Designing a minibinder against a Ruminococcus DUF3793 family protein

The surface this binder covers on its target, a DUF3793 family protein from Ruminococcus, is a stretch of beta strands bordered by loops and helices. Leucine, isoleucine and phenylalanine side chains lie there among polar and charged ones. The binder is a helical protein of 68 residues.

Target sequence: MSETKEFERELALHTAPAMLGAKPANLLTMEGNSRTISENVARFNKKAAQKGLHIKELRRIGNRTLMLLYNERLLNKRLCEEEVRKMFCGFGYGACKDCPQYLEKLCDRMDESGDFPHEIGLFLGYPVGDIKGFIANKGQNCLLCGYWKVYSDAEGARRTFKRYNNCTKYMVDCLAHGKDIYSALRIS

Starting binder: MERLIRELARRLGISRSYVYELRELAKRYGDAVESLVRVIEEEVRENGTITLEEFLRYLFAFLASVER

Predicted starting complex, target first:
Amino acid sequence: MSETKEFERELALHTAPAMLGAKPANLLTMEGNSRTISENVARFNKKAAQKGLHIKELRRIGNRTLMLLYNERLLNKRLCEEEVRKMFCGFGYGACKDCPQYLEKLCDRMDESGDFPHEIGLFLGYPVGDIKGFIANKGQNCLLCGYWKVYSDAEGARRTFKRYNNCTKYMVDCLAHGKDIYSALRIS
Amino acid sequence: MERLIRELARRLGISRSYVYELRELAKRYGDAVESLVRVIEEEVRENGTITLEEFLRYLFAFLASVER
């Protein structure tokens, strides 16, 4: 399998909800040569820009690169929500004016601590109430665990988890039938 | 090491991709990976599963420690 096809398969497996507009962003990690990964990212960003989709490389340690695939429109909408902005201010994002500045700040915080910033769930579109519940319970005693740890509205969370699973199934099925990622996204 | 990873994969119930990642790490870092596997195992024991965000958090903490 070519490196380009492997890259697209990893996107389908791990970032389909964001690519299909069901959430603002998804995380993925890839092992590989940094130049090859950056070339695939640049190609994706050029081709998928018409759908407002972008990949930001967040951090690299050893042979692994952590990346965020995000939907620009949905992430901008998320960053404008008042409760989300309040939480981001508490993490030191108060000076950030736009999505690129939020993402550069995220990269800085990852380099600073050597650890994962706890605010990552805000970028990933987790319900604010569940992020607060996670912090208050130190990640324990959730009602349900799937794409995130749920502390309220388990029925709503189950519906969302099903929607995300369907996104992944759709993208994986498209690749299995010989489409590339761009055809699956209706990108000409 | 392989047996620990296989046991964890059965208990996670969500993703064989974590198994793939742990195996690739074991090829590169050998027995050092045991510390990562044990942290993941504890998380699964306490919560029944692990989120992708949590897996990546533990993974990158591990990488930072072995790539000094």
């Amino acid at each position: 399998m070519s490196e380009t096809k492997e890259f697209e398969r990893e996107l389908a497996l791990h970032t389909a909800p964001a690519m299909l507009g069901a959430k603002p962003a998804n995380l993925l990690t890839m092992e590989g040569n940094s130049r090859t990964i950056s070339e695939n990212v640049a190609r994706f960003n050029k081709k998928a820009a018409q759908k407002g989709l972008h990949i930001k490389e967040l951090r690299r340690i050893g042979n692994r690169t952590l990346m965020l695939l995000y939907n620009e429109r949905l992430l901008n909408k998320r960053l404008c929500e008042e409760e989300v902005r309040k939480m981001f201010c508490g993490f030191g994002y108060g000076a950030c004016k736009d999505c690129p500045q939020y993402l550069e700040k995220l990269c800085d915080r990852m380099d600073e601590s050597g650890d994962f910033p706890h605010e990552i769930g805000l970028f990933l579109g987790y319900p604010v109430g569940d992020i607060k519940g996670f912090i208050a319970n130190k990640g324990q005693n959730c009602l349900l665990c799937g794409y995130w740890k749920v502390y309220s509205d388990a029925e709503g969370a189950r519906r969302t988890f099903k929607r995300y699973n369907n996104c992944t199934k759709y993208m994986v099925d498209c690749l299995a039938h010989g489409k590339d990622i761009y055809s699956a996204l209706r990108i000409s | 090491m392989e047996r620990l990873i296989r046991e964890l994969a059965r208990r996670l119930g969500i993703s064989r991709s974590y198994v793939y990642e742990l195996r690739e790490l074991a090829k590169r870092y050998g027995d050092a990976v045991e510390s990562l596997v044990r942290v993941i195992e504890e998380e699964v024991r306490e919560n029944g599963t692990i989120t992708l965000e949590e897996f990546l958090r533990y993974l990158f903490a591990f990488l930072a420690s072995v790539e000094r």

All structures and binding effects here are computed, and none was measured in a lab. Each variant is compared with the parent, meaning the best design up to that point. Swaps always refer to binder residues.

Variant 1. L56V shortens a leucine in binder helix 4 that rests on the target's Leu27, Thr29 and Phe116. With L56V in place, predicted binding stays about level, and the parent is kept. Valine still reaches Phe116 and trades the other partners for target Leu66, so this patch seems to accept a smaller hydrophobic side chain.

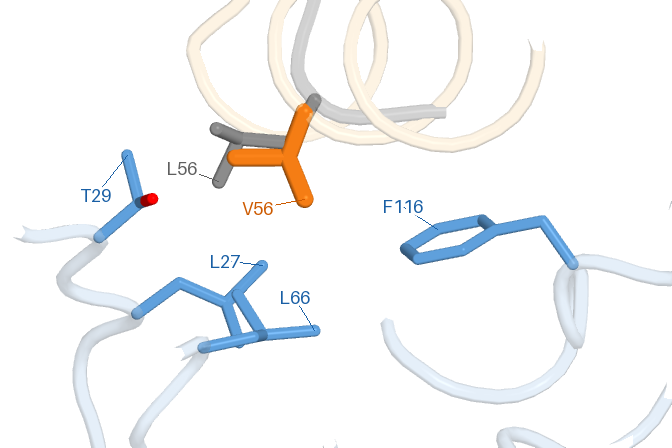
L56V beside target Leu27, Thr29, Leu66 and Phe116, with the old side chain gray, the new one orange and target residues blue. Here and below, any dashes link polar atoms that lie close in one sampled model; the text follows the consensus of the predictions, so the two can differ.

Variant 2. E21Q, L25T and N47Q come together. Binder Glu21 forms a salt bridge with target Arg64, Leu25 grazes that arginine, and Asn47 lies against target Lys149. This variant shows far poorer predicted binding and is dropped. It cannot be placed reliably on the target. Removing the charge opposite Arg64 may contribute, but the swaps cannot be separated.

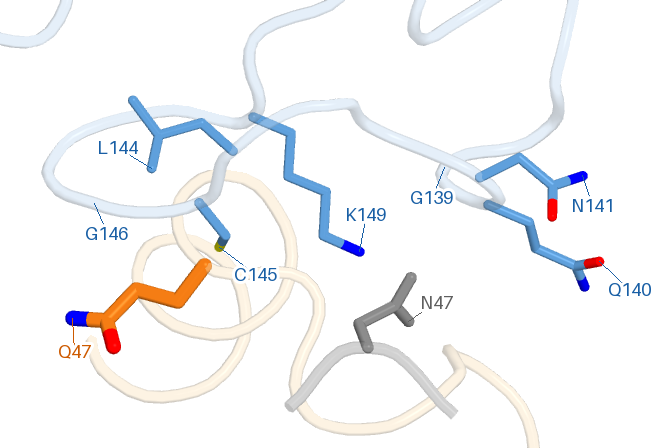
N47Q, overlaid on the parent's pose, near target Cys145, Gly146 and Lys149.

Variant 3. Y20R and E24R put arginines on helix 2, where Tyr20 has no steady partner and Glu24 sits near the like charge of target Glu31. Against the target, the pair is a predicted improvement on the parent, and both swaps carry forward. Arg20 forms a salt bridge with target Glu10, despite target Arg9 nearby, and Arg24 forms one with target Glu6. Better charge matching along this acidic edge is the likely reason, though neither swap is tested alone.

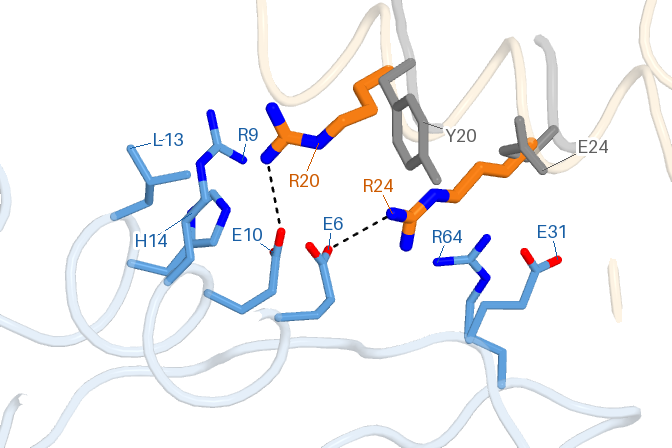
Y20R and E24R with target Glu6, Arg9, Glu10 and Glu31.

Variant 4. A64W and E67I alter the end of helix 4, where Ala64 brushes target Ile61 and Glu67 lies against target Ile61 and Gly62. Benchmarked against the parent, the variant ranks far lower for predicted binding. Trp64 reaches target Arg59, Ile61 and Gly114, Ile67 keeps only Ile61, and binder Arg28 loses its contact with target Asn63. The added bulk may shift the binder, or the glutamate may be missed.

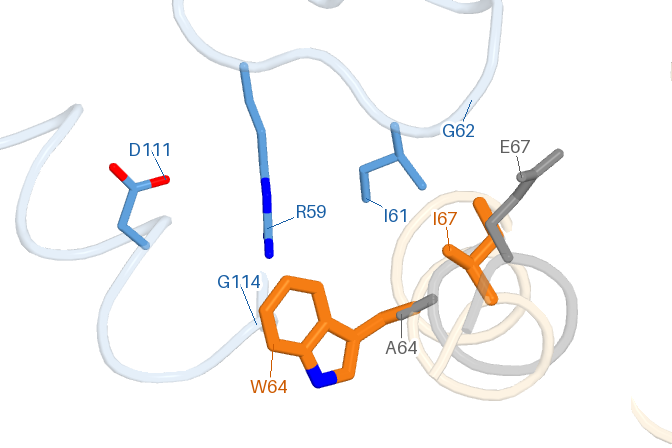
A64W and E67I near target Arg59, Ile61, Gly62 and Gly114.

Variant 5. T49Y replaces a binder loop threonine that touches target Cys145. For the binder carrying T49Y, modelled association is disfavored relative to the parent. Tyrosine keeps Cys145 and adds target Gly146, so the contacts do not explain the decline.

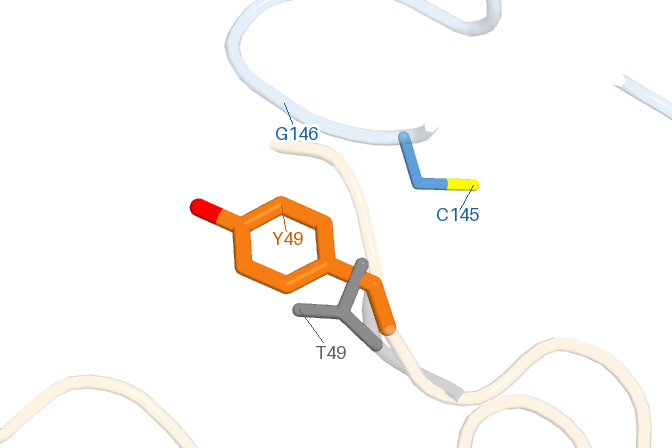
T49Y beside target Cys145 and Gly146.

Variant 6. E67D shortens the glutamate lying against target Ile61 and Gly62 while keeping its charge. With E67D in place, predicted binding falls. Aspartate only skims those residues, and binder Arg28 again leaves target Asn63. Since the charge is the same, reach probably matters here: glutamate's extra methylene offers more surface for packing.

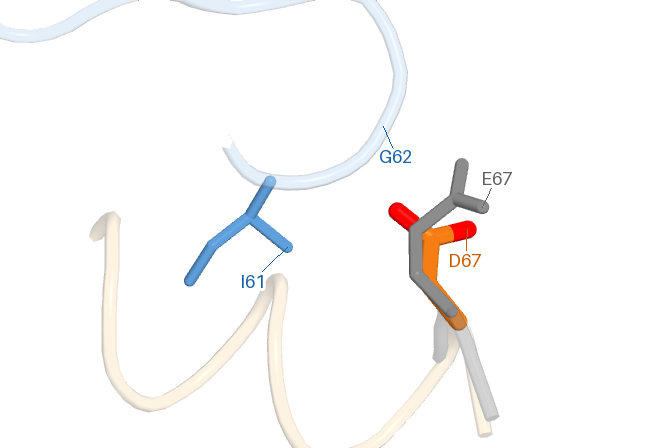
E67D beside target Ile61 and Gly62.

Variant 7. L56R and E67P change the leucine on target Leu27, Thr29 and Phe116 and the glutamate on target Ile61 and Gly62. The variant shows much poorer predicted binding. No dependable bound arrangement emerges. Either swap could be responsible, since arginine brings charge into a largely hydrophobic patch and proline can disturb a helix.

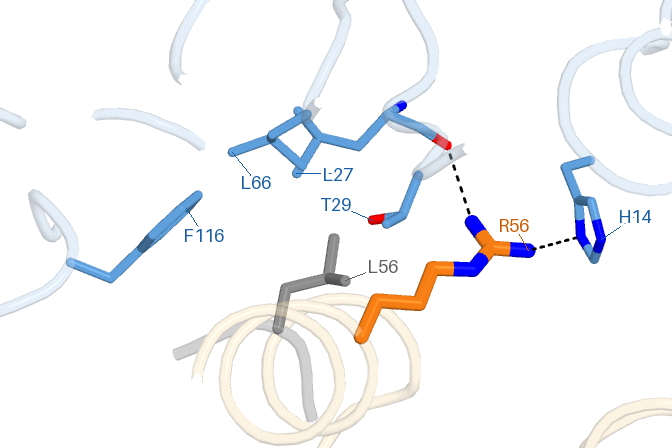
L56R among target His14, Leu27, Thr29, Leu66 and Phe116.

Variant 8. L52F enlarges a residue at the start of helix 4 that only just reaches target Leu27. The computed result is an improvement on the parent, so Phe52 is kept. Its ring settles against target His14, and binder Glu53 gains packing with target Leu27 and Leu124. The aromatic side chain probably fills space that leucine leaves open and helps seat its neighbor.

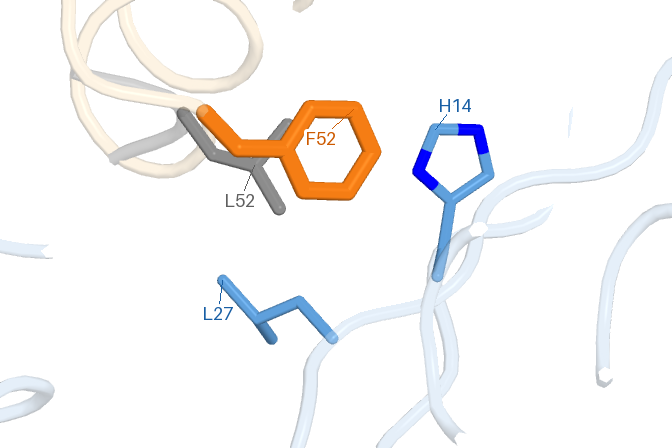
L52F with target His14 and Leu27.

Variant 9. E53L, F60K and E67A all fall in helix 4. Glu53 hydrogen bonds to target Tyr126 amid hydrophobic neighbors, Phe60 covers target Ile61, Arg64 and Leu66, and Glu67 meets target Ile61 and Gly62. Benchmarked against the parent, the variant ranks far lower for predicted binding. Its position on the target is uncertain. Plausible causes include the missing hydrogen bond acceptor, a lysine near target Arg64, and the shorter side chain at 67.

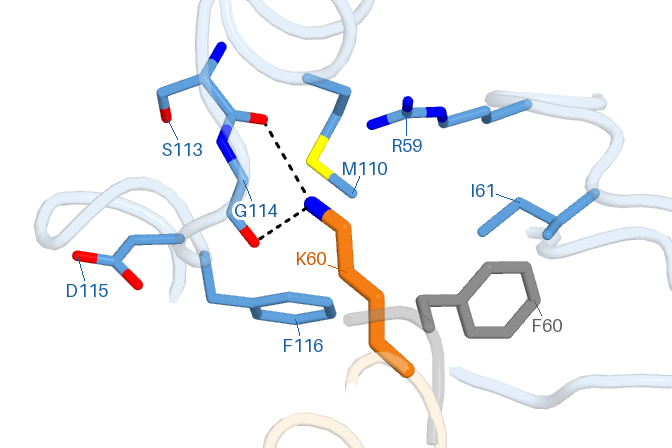
F60K near target Arg59, Ile61, Asp115 and Phe116.

Variant 10. T51M replaces a loop threonine touching target Tyr147 and Trp148, and F52Y adds a hydroxyl to the ring on target His14. For the binder carrying both, modelled association is strongly disfavored relative to the parent. Met51 meets target Gly146 and Tyr147, and Tyr52 stays on His14. Farther off, binder Asn47 gains target Cys145, but Arg24, Arg28 and Glu53 lose target Glu6, Asn63 and Ile120 respectively. That suggests the whole binder shifts, which either swap might cause.

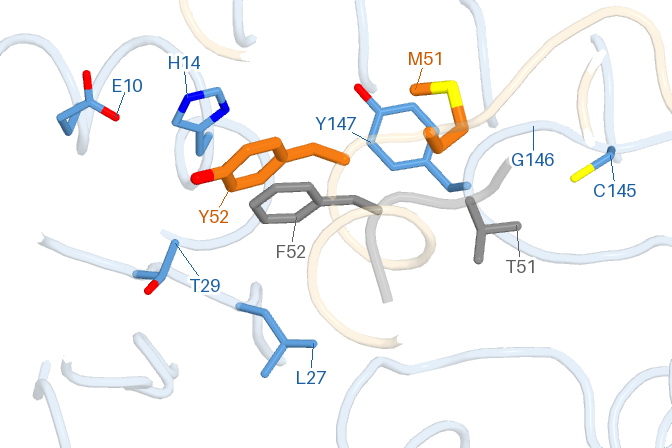
T51M and F52Y with target His14, Gly146 and Tyr147.

Variant 11. E54W puts a large aromatic in place of a helix 4 glutamate that, in this parent, grazes target Phe134. With E54W in place, predicted binding falls. Tryptophan finds no steady partner, and binder Glu53 loses its packing with target Leu27 and Leu124. The bulk appears to unsettle its neighbor while adding nothing itself.

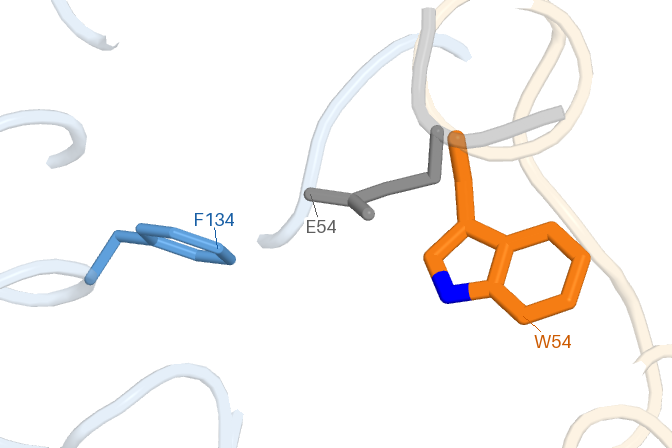
E54W near target Phe134.

Variant 12. E42Q neutralizes a helix 3 residue with no lasting target contact. The E42Q variant shows essentially unchanged predicted binding and is not adopted. Glutamine also stays clear of the target, which probably explains the result, although binder Glu53 loses its packing against target Tyr126.

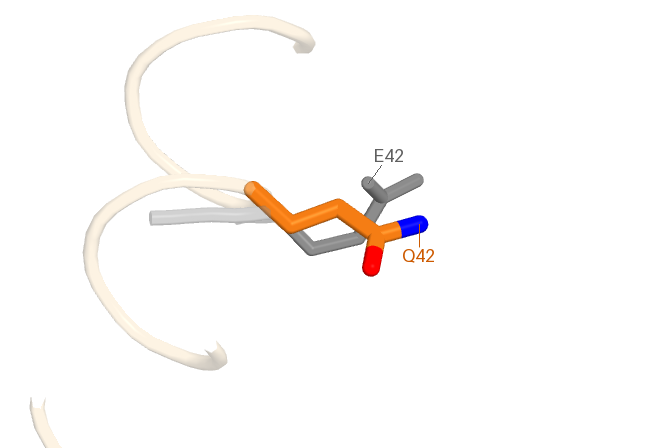
E42Q, with no target residue close enough to draw.

Variant 13. L25A, T51G and F60H come together. Leu25 skims target Arg64, Thr51 touches target Tyr147 and Trp148, and Phe60 covers target Ile61, Arg64 and Leu66. The combination is a predicted improvement on the parent, and all three carry forward. His60 hydrogen bonds to target Thr29 and lies against Leu66 and Phe116, while Ala25 and Gly51 make only faint contact. Binder Glu53 gains a salt bridge with target Lys23 but gives up packing with Ile120 and Tyr126. Binder Glu21 adds a backbone hydrogen bond to target Arg64, and Arg57 loses one to target Phe116. Histidine may suit this mixed surface by offering both a ring and a polar group, and glycine may let the loop relax, but no single swap can take the credit.

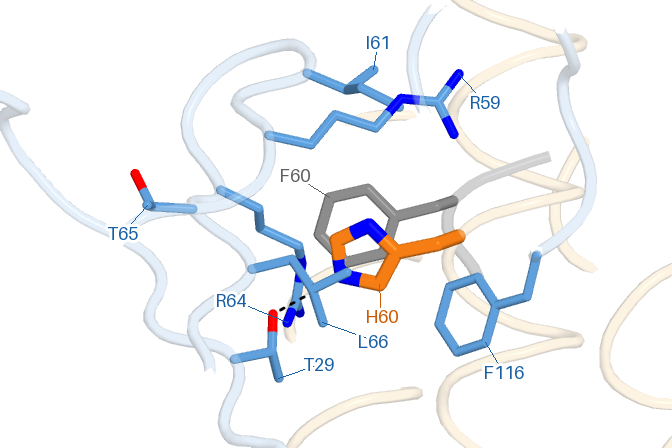
F60H among target Thr29, Ile61, Arg64, Leu66 and Phe116.

Variant 14. R24K, F52K and R57V change the arginine paired with target Glu6, the ring on target His14, and the arginine that pairs with target Asp115 and lies along Phe116. Benchmarked against the parent, the variant ranks far lower for predicted binding. Lys24 touches target Glu31 without bridging to Glu6, and Val57 keeps only Phe116. Lys52 still contacts His14 and hydrogen bonds to its backbone. The lost salt bridges are likely contributors, as is binder Glu53 losing its hydrogen bond to the backbone of target Leu27.

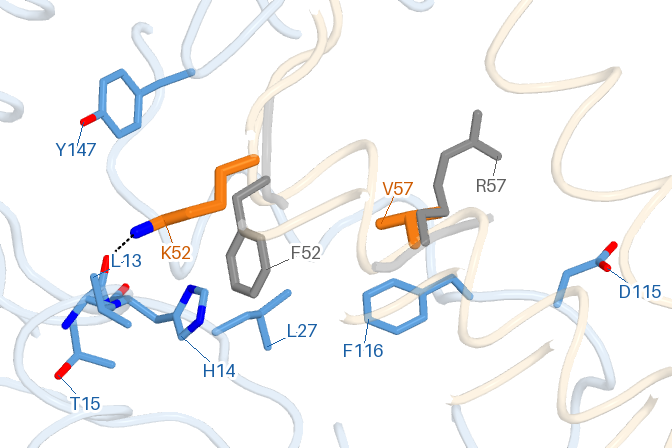
F52K and R57V with target His14, Asp115 and Phe116.

Variant 15. R24K is combined with E53V and E54R. Arg24 pairs with target Glu6, and Glu54 lightly touches target Phe134 and Lys149. Glu53 bridges to target Lys23 and hydrogen bonds to Asn26, Tyr126 and the Leu27 backbone. For the binder carrying these swaps, modelled association is heavily disfavored relative to the parent. Its placement is too uncertain to read contacts from. Valine cannot make Glu53's polar interactions, a reasonable suspect, though the other swaps may share the blame.

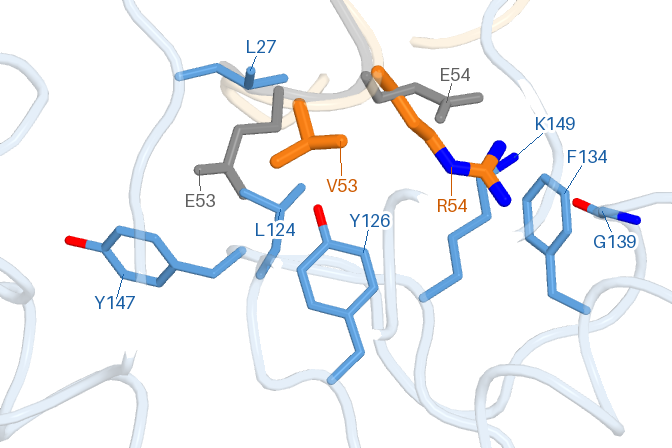
E53V and E54R, overlaid on the parent's pose, near target Leu27, Tyr126, Phe134 and Lys149.

Variant 16. R28L, T49M and R57L put hydrophobic side chains where Arg28 meets target Asn63, Thr49 meets target Cys145, and Arg57 engages target Asp115 and Phe116. With these in place, predicted binding falls. Leu28 hardly reaches the target, Met49 adds target Gly146, and Leu57 sits on target Phe116 and Ile120 without the salt bridge. Binder Leu56 and His60 both lose Phe116. The new packing apparently fails to repay what is given up.

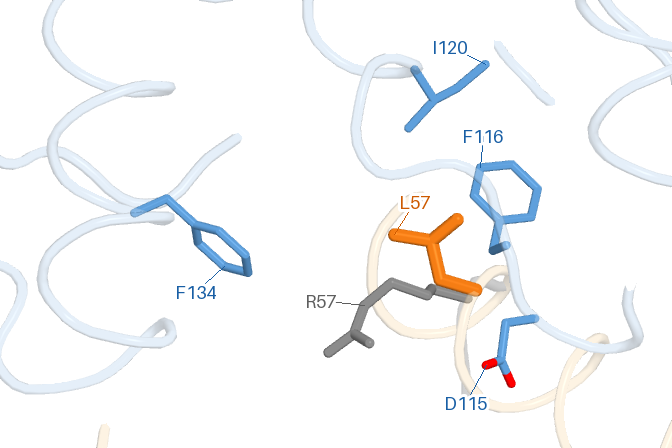
R57L near target Asp115, Phe116, Ile120 and Phe134.

Variant 17. E42Q is tried on the current parent, where Glu42 still has no steady partner on the target. The variant shows about the same predicted binding, so the parent stays. Gln42 remains outside the interface, and a new contact between binder Leu59 and target Arg64 makes no evident difference.

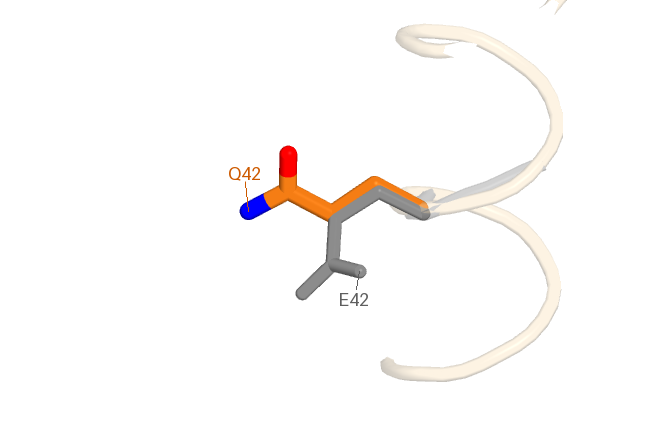
E42Q on the binder, with no target residue within drawing range.

The best design overall is variant 13, which carries Y20R, E24R, L25A, T51G, L52F and F60H. It is predicted to bind far better than the starting design, with a confidently modelled interface.

Final binder: MERLIRELARRLGISRSYVRELRRAAKRYGDAVESLVRVIEEEVRENGTIGFEEFLRYLHAFLASVER

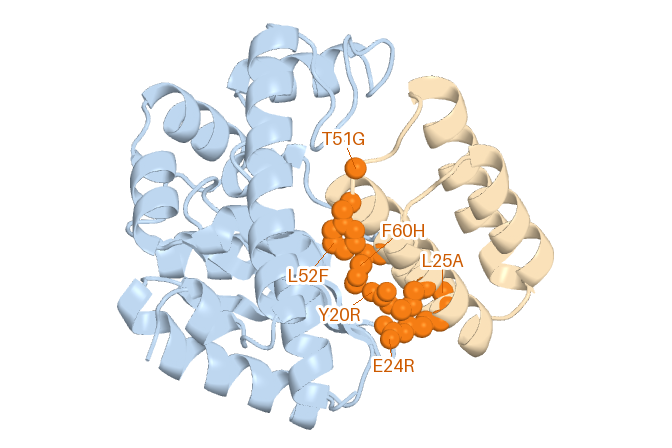
The final complex, with the target pale blue, the binder pale orange and side chains that differ from the start as orange spheres.

So what does this target want? The predictions favor an interface carried by binder helix 4, with phenylalanine at 52 against target His14 and an aliphatic residue at 56 near target Phe116, where leucine and valine perform alike in the starting design. At 60, histidine offers ring packing and a hydrogen bond to target Thr29. The favored design also keeps Glu53 for target Lys23, Asn26 and Tyr126, Arg57 for target Asp115, and the full length of Glu67 against target Ile61 and Gly62. The evidence for 53, 57 and 60 comes only from combined swaps, so hold it more loosely.

On helix 2, the predictions favor matched charges: arginines at 20 and 24 facing target Glu10 and Glu6, with Glu21 kept opposite target Arg64. Small residues are accommodated at 25 and 51, and 42 takes glutamate or glutamine equally. The predictions argue against tyrosine at 49, tryptophan at 54, aspartate at 67, and combinations that replace charge-paired residues with hydrophobic ones. Touching more of the target does not by itself improve predicted binding, so check what each swap costs elsewhere on the interface.